# Designing a minibinder against a DUF2154 domain-containing protein

The target is a DUF2154 domain-containing protein from Saprospiraceae bacterium.

Target sequence: MVGNFEIEARHANISLHDIVGNYTVNANYGTVNLWAGKGLIDLNITANKADVNLFNIDPNTHQQQLYVKYGKLSIPNGWQFKFVENTSTLKHVTFKPNQEYFANITINVAFGDLAISGKK

Starting binder: DDDDDVFRVRIRFGDFEIELVLRRDRIEVRVKDAPAGIRVEITAVDDSTVDVRIRFPGLRARIDVTVPLLN

Computed backbone of the complex, before any changes:
Amino acid sequence: MVGNFEIEARHANISLHDIVGNYTVNANYGTVNLWAGKGLIDLNITANKADVNLFNIDPNTHQQQLYVKYGKLSIPNGWQFKFVENTSTLKHVTFKPNQEYFANITINVAFGDLAISGKK
Amino acid sequence: DDDDDVFRVRIRFGDFEIELVLRRDRIEVRVKDAPAGIRVEITAVDDSTVDVRIRFPGLRARIDVTVPLLN
């Protein structure tokens, strides 16, 4: 087991590089930038008045539950996200790989932007 | 003095905990049960910004925190 990280940040810009294992992040005021490593398992991010940018996400290994309130959601066009809700104030999208069970990514952002990009 | 306006980063890994808090003109670092080989590097980036880099033994993962200095 690679480890379980719990991170709480306020008024800080956090960059997480080549992460592996399980991560729980709670951020207020600031920015979270996260580059997924090959061993990333579960990722849970809650951000309030903070932006979240995820890089190197593998759409074949993780299902995703993404919530953005009063903010912008940017996701790759080629991924088949299901829009559960898409109003002017709330975006709730889900993504499931075609394969059986994977790790989970759950992101809640309020008053901030969420951007996700895949591995290259 | 205000908890909502104070920079604070807390990181937990197993029994290890590290907390970074900005107090007026300094960054306080509090460490609990640190395993050997944890490295914390603090670098001035410019007149208003300090980078704090935390490396964990046996992991490739790195955590970088950018802290604005009080003006």

All structures and binding changes described here are computational predictions, not experimental observations.

## 1. I11V and V65M

What do I11V and V65M, in the binder's first and sixth strands, do to the starting design?

Prediction: The pair is expected to reduce affinity, so the starting design remains the parent, the best design so far. Binder Ile11 originally rests against target Ile7, and binder Val65 against target Ile14. The mutant has no reliable placement on the target. Shortening one hydrophobic side chain and lengthening the other may spoil the fit, but their effects cannot be separated.

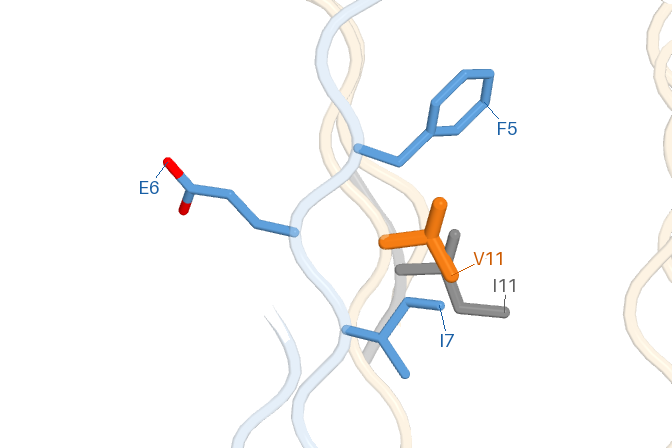
Replacement I11V near target Phe5, Glu6 and Ile7, with the old side chain gray, the new one orange and target residues blue. Only one of the repeated predictions is pictured each time, with dashes for its possible hydrogen bonds; the text goes by what most predictions agree on, which may be fewer bonds.

## 2. F13G

How does F13G, in the binder's first strand, fare?

Prediction: It comes out behind and is dropped. Binder Phe13 lies against target Gly3 and Phe5, whereas the mutant's binding position is uncertain. Glycine offers no side chain and makes the backbone more flexible, which probably costs both hydrophobic contact and strand stability.

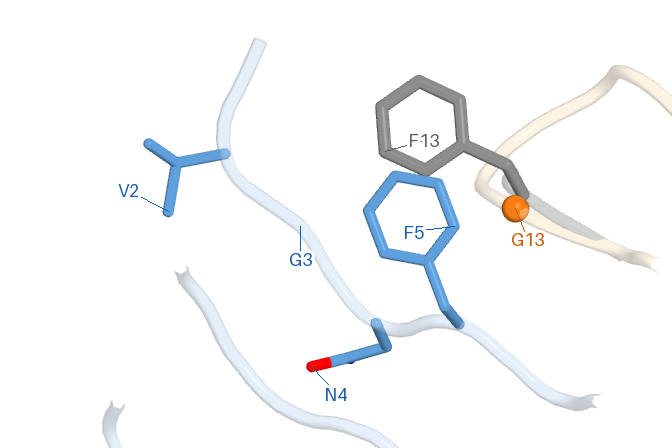
F13G beside target Val2, Gly3, Asn4 and Phe5.

## 3. A61K

What follows from the loop replacement A61K?

Prediction: Affinity is expected to fall, and the parent stays. Binder Ala61 only grazes target His17, Asp18, Ile19 and Tyr23. With lysine, no dependable complex emerges. Despite the nearby aspartate, a charged group may be poorly accommodated beside the isoleucine and tyrosine.

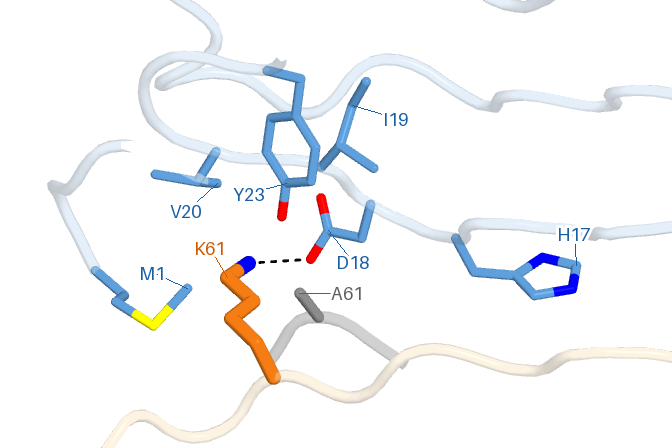
A61K with target His17, Asp18, Ile19 and Tyr23.

## 4. F13V

What happens with F13V in the first strand?

Prediction: This replacement is expected to enhance affinity, and the mutant becomes the parent. Where binder Phe13 meets target Gly3 and Phe5, valine meets Met1 and Phe5. Binder Asp4 gains a backbone hydrogen bond to target Arg10, while binder Leu59 loses contact with target Phe5. Unlike glycine, valine keeps a hydrophobic surface and favors strand geometry, and its compact shape may fit better than the ring.

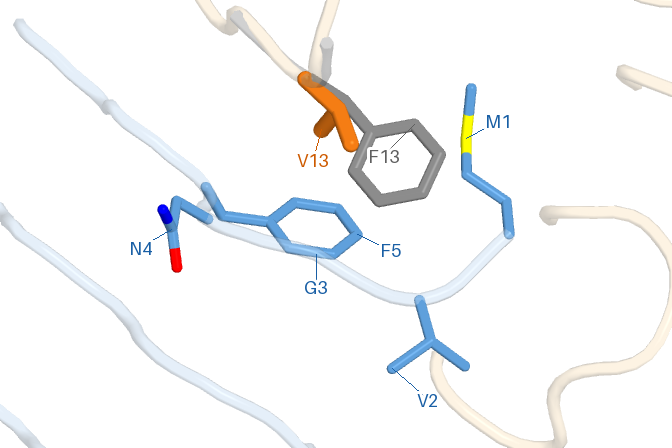
F13V near target Met1, Gly3 and Phe5.

## 5. D5N, R8T and I63M

How does the parent respond to D5N, R8T and I63M together?

Prediction: The mutant falls far behind and is discarded. In the parent, loop residue Asp5 makes a backbone hydrogen bond to target His11, first-strand Arg8 pairs its backbone with target Arg10, and sixth-strand Ile63 sits against target Leu16. The mutant cannot be placed with confidence. Flexible methionine might support the strand less well than isoleucine, but any of the three replacements could be responsible.

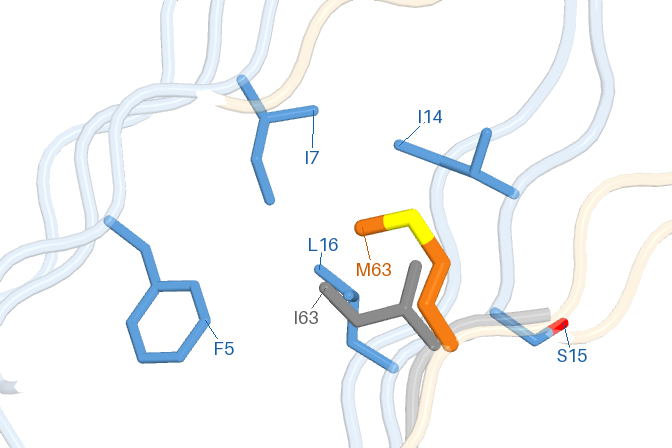
I63M among target Phe5, Ile7, Ile14 and Leu16.

## 6. I11Y and P57V

What is the effect of I11Y in the first strand with P57V in a loop?

Prediction: Expected affinity is about the same, so the parent is kept. Binder position 11 trades target Ile7 for Gly3 and Phe5, and position 57 loses its faint contact with target Met1.

The binder also shifts. Its Val6 takes over from Arg8 in backbone pairing with target Arg10, and its Phe7 moves from target Ala12 to Ile7 and Ile14. Binder Asp4 loses its bond to target Arg10. Gains and losses in this arrangement appear to balance.

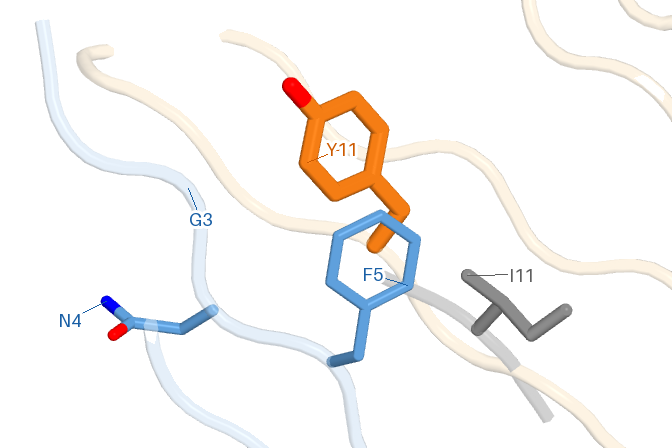
I11Y near target Gly3, Asn4 and Phe5, with the old binder laid onto the new pose.

## 7. R8D

What does the charge reversal R8D do in the first strand?

Prediction: It is expected to reduce affinity and is not retained. Binder Arg8 pairs with target Arg10 through the backbone, and the aspartate mutant has no well-defined binding mode. Aspartate could in principle attract that arginine, but it is a poor strand former and may be repelled by target Glu8.

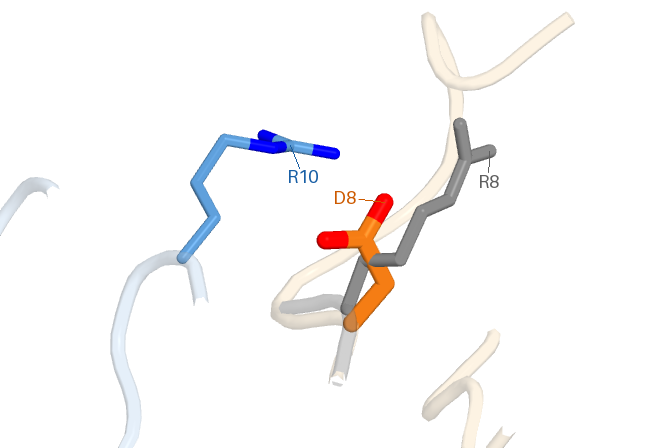
R8D opposite target Arg10.

## 8. A61M

How does the loop replacement A61M compare with the parent?

Prediction: The mutant comes out ahead and is carried forward. In place of alanine's glancing contacts, binder Met61 nestles against target Phe5, Ile19 and Tyr23, although binder Arg62 loses a hydrogen bond to target His17. Methionine and lysine are both long and flexible, so their opposite outcomes suggest that this hydrophobic patch favors reach without charge.

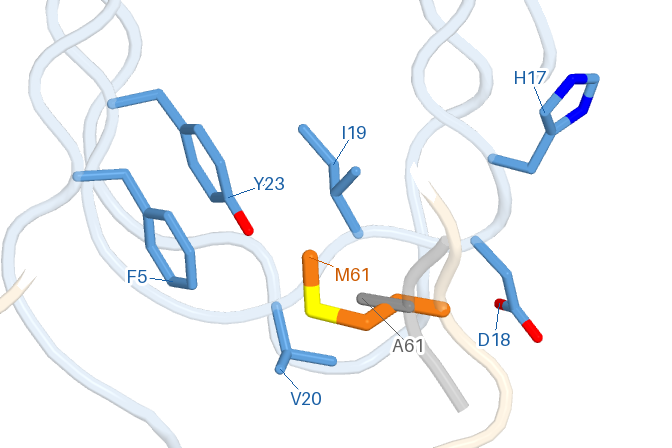
A61M among target Phe5, Ile19 and Tyr23.

## 9. D2S, R12A and F56Y

What comes of combining D2S, R12A and F56Y?

Prediction: A large reduction in affinity is expected, leaving the parent in place. In the binder's loops, Asp2 has no lasting target contact, while Phe56 leans on target Met1 and Phe5. First-strand Arg12 forms both backbone pairing and a salt bridge with target Glu6.

The mutant's position is unresolved. Alanine cannot make the salt bridge, and tyrosine brings a hydroxyl to a hydrophobic contact. Either could matter, but neither is tested alone.

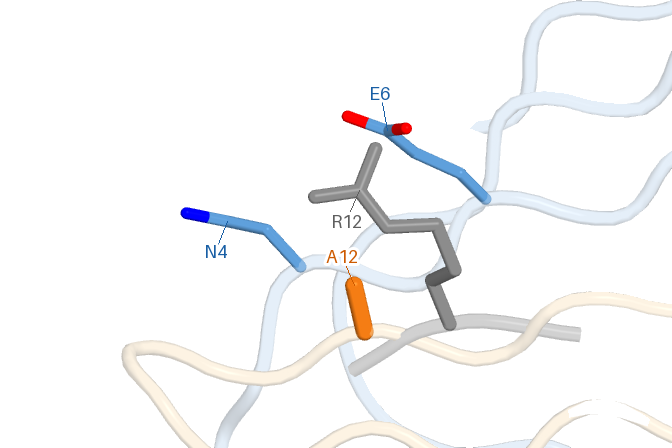
R12A near target Asn4 and Glu6.

## 10. V6W, L59W and V65K

How do V6W and L59W in loops fare alongside V65K in the sixth strand?

Prediction: Together they come out far behind and are set aside. The parent's Val6 brushes target Arg10 and His11, its Leu59 contacts target Met1 and Val20, and its Val65 meets target Ile14. No trustworthy arrangement is found for the mutant. The tryptophans may crowd the interface, and lysine may bury a charge against Ile14, though the blame cannot be assigned.

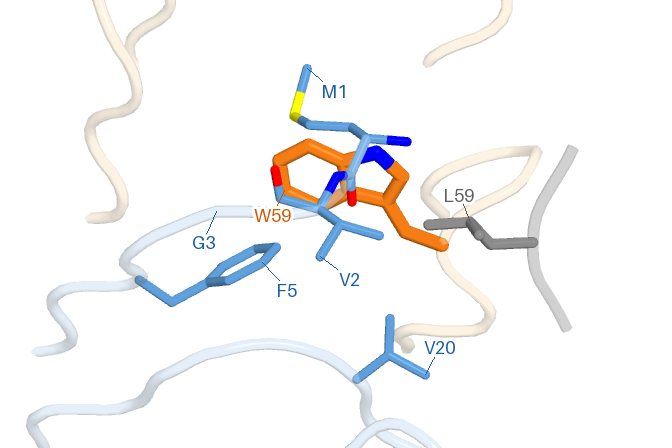
L59W near target Met1, Phe5 and Val20, with the mutant laid onto the parent's pose.

## 11. D2M, G14L and R60N

What do the loop replacements D2M, G14L and R60N do?

Prediction: They are expected to reduce affinity sharply, and none is kept. Binder Arg60 forms a salt bridge with target Asp18, whereas asparagine only skims His17 and Asp18. Binder position 14 loses a faint contact with target Asn4, position 2 still has no stable partner, and binder Phe7 gains contact with target His11. The missing salt bridge is a plausible cause, but replacing glycine could also strain its loop.

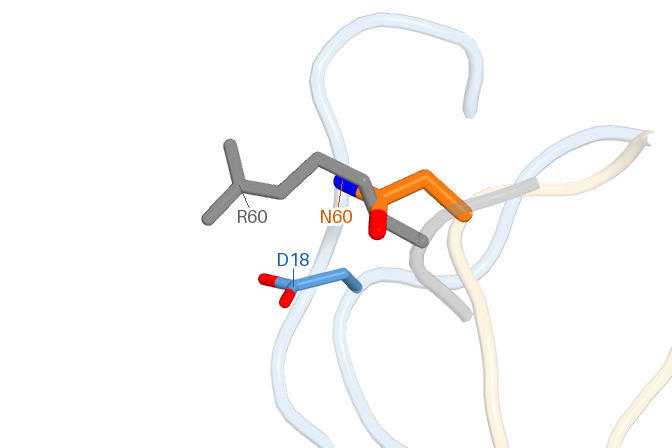
R60N beside target Asp18.

## 12. V6A and R8Y

What results from V6A in a loop and R8Y in the first strand?

Prediction: Enhanced affinity is expected, making this mutant the parent. Binder Tyr8 keeps the backbone pairing with target Arg10 and adds side-chain contact with target Glu8. Binder Ala6, like valine, only lightly touches target Arg10 and His11, and binder Arg62 recovers its hydrogen bond to target His17. Tyrosine suits strands and offers a broad face to neighboring side chains, which may explain the gain, although V6A could contribute.

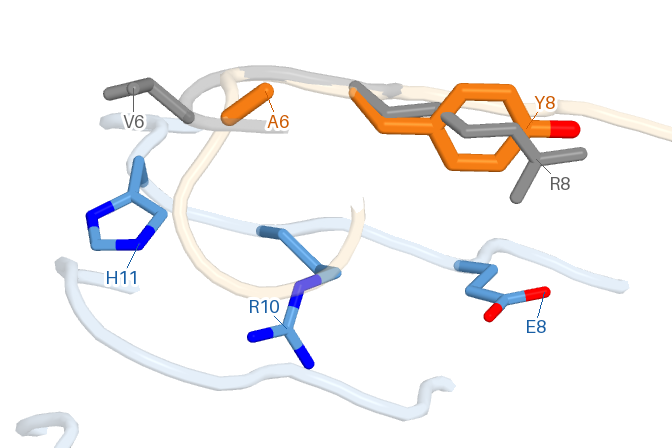
R8Y and V6A with target Glu8, Arg10 and His11.

## 13. F7M

Where does the loop replacement F7M leave the design?

Prediction: It comes out level with the parent, which keeps phenylalanine. Binder Phe7 covers target Ala12, and methionine reaches both Ala12 and His11. Elsewhere, binder Phe16 loses contact with target Met1. Either hydrophobic side chain seems adequate here.

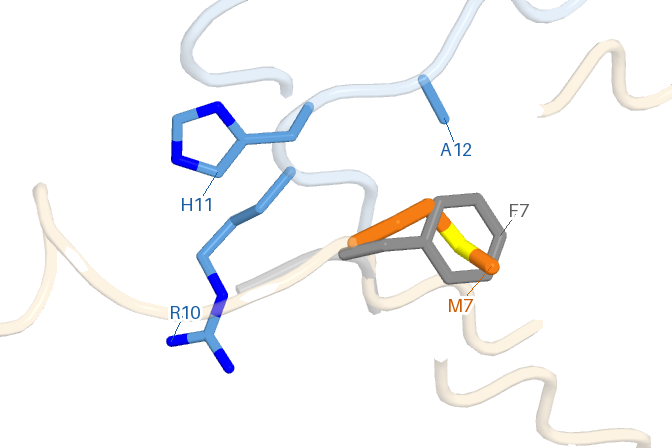
F7M near target Arg10, His11 and Ala12.

## 14. D1P, D2P and I27L

What is the outcome of D1P and D2P at the N-terminus with I27L in the third strand?

Prediction: The mutant moves ahead, and all three replacements pass into the parent. Neither binder aspartate has a persistent target contact. Now Pro1 brushes target Arg10, and Pro2 makes a backbone hydrogen bond to it. Binder position 27 has no steady partner on the target before or after. The prolines may stiffen the tail in a useful position, but an effect of Leu27 on the fold cannot be excluded.

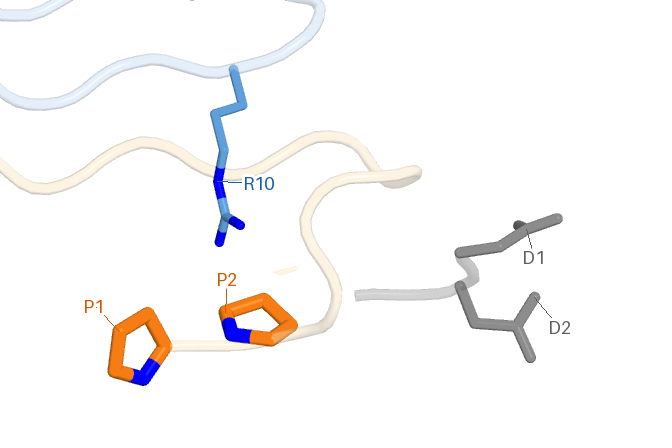
D2P and D1P near target Arg10, with the old binder laid onto the new pose.

## 15. L59M

How does L59M, in a binder loop, perform?

Prediction: Little change in affinity is expected, and leucine stays. Binder Leu59 touches target Met1 and Val20, while methionine retains only Met1. Binder Arg62 also loses a hydrogen bond to target His17. These losses do not explain the even result.

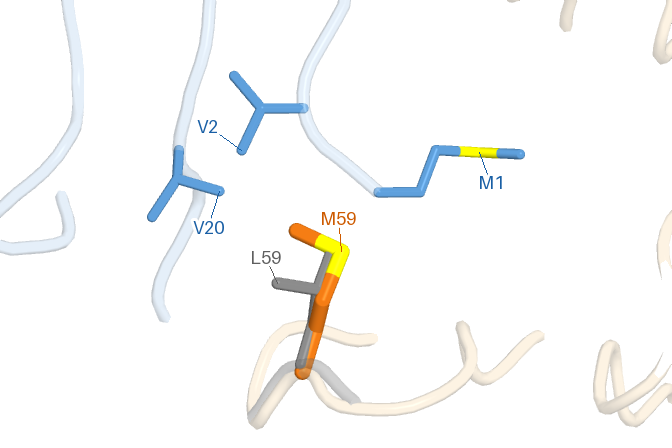
L59M with target Met1, Val2 and Val20.

## 16. Y8D and V13Y

What do Y8D and V13Y do to the first strand's binding?

Prediction: The pair is expected to reduce affinity and is dropped. Binder Asp8 keeps the backbone pairing with target Arg10 but loses tyrosine's side-chain contacts with Glu8 and Arg10. Binder Tyr13 meets target Met1, Gly3 and Phe5, giving up valine's contact with Asn4.

Binder Pro2 and Asp4 lose their hydrogen bonds to target Arg10 and His11, respectively. Binder Phe7 leaves target Ala12 for Glu8 and Arg10, and binder Ile63 gains target Phe5. Both replacements are suspect, since aspartate at 8 and a ring at 13 each fared worse than alternatives earlier.

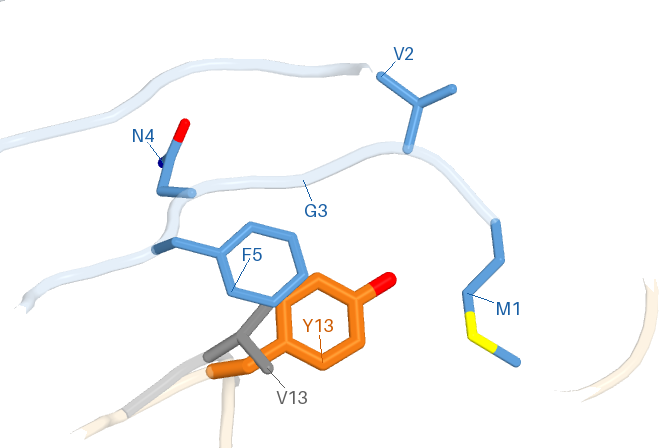
V13Y beside target Met1, Gly3, Asn4 and Phe5.

## The best design

Mutant 14 is the best overall, carrying D1P, D2P, V6A, R8Y, F13V, I27L and A61M. It comes out far ahead of the starting design in the prediction, with a confidently modelled interface.

Final binder: PPDDDAFYVRIRVGDFEIELVLRRDRLEVRVKDAPAGIRVEITAVDDSTVDVRIRFPGLRMRIDVTVPLLN

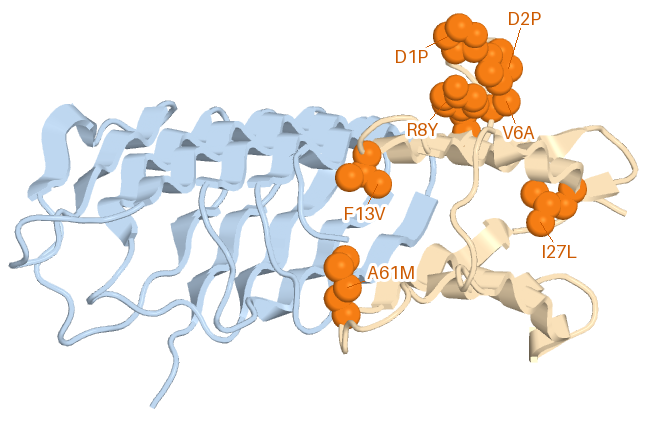
The whole final complex, with the target pale blue, the binder pale orange and side chains that differ from the start as orange spheres.

## What this target wants

The predictions favor a binder that pairs backbones along two target strands. Binder positions 8, 10 and 12 bond to target Arg10, Glu8 and Glu6, while positions 62, 64 and 66 bond to target His17, Ser15 and Asn13.

Between these strands, the favored side chains are hydrophobic. Binder Val9, Ile11, Ile63 and Val65 cover target Ala9, Ile7, Leu16 and Ile14. The clearest single gains come from compact valine at binder position 13, against target Met1 and Phe5, and long, uncharged methionine at 61, against target Phe5, Ile19 and Tyr23. Binder Phe56 and Leu59 extend this cluster, and methionine is tolerated at 7 and 59.

The best design also keeps binder Arg10, Arg12 and Arg60 in salt bridges with target Glu8, Glu6 and Asp18. Binder Tyr8 and the N-terminal prolines lie near target Arg10, though they are favored only as parts of combinations.

The predictions argue against glycine at binder position 13, lysine at 61 and aspartate at 8. Less certainly, because the evidence comes from combined replacements, they discourage removing the arginines at 12 and 60, placing tryptophan at 6 or 59, and substituting Ile63 or Val65.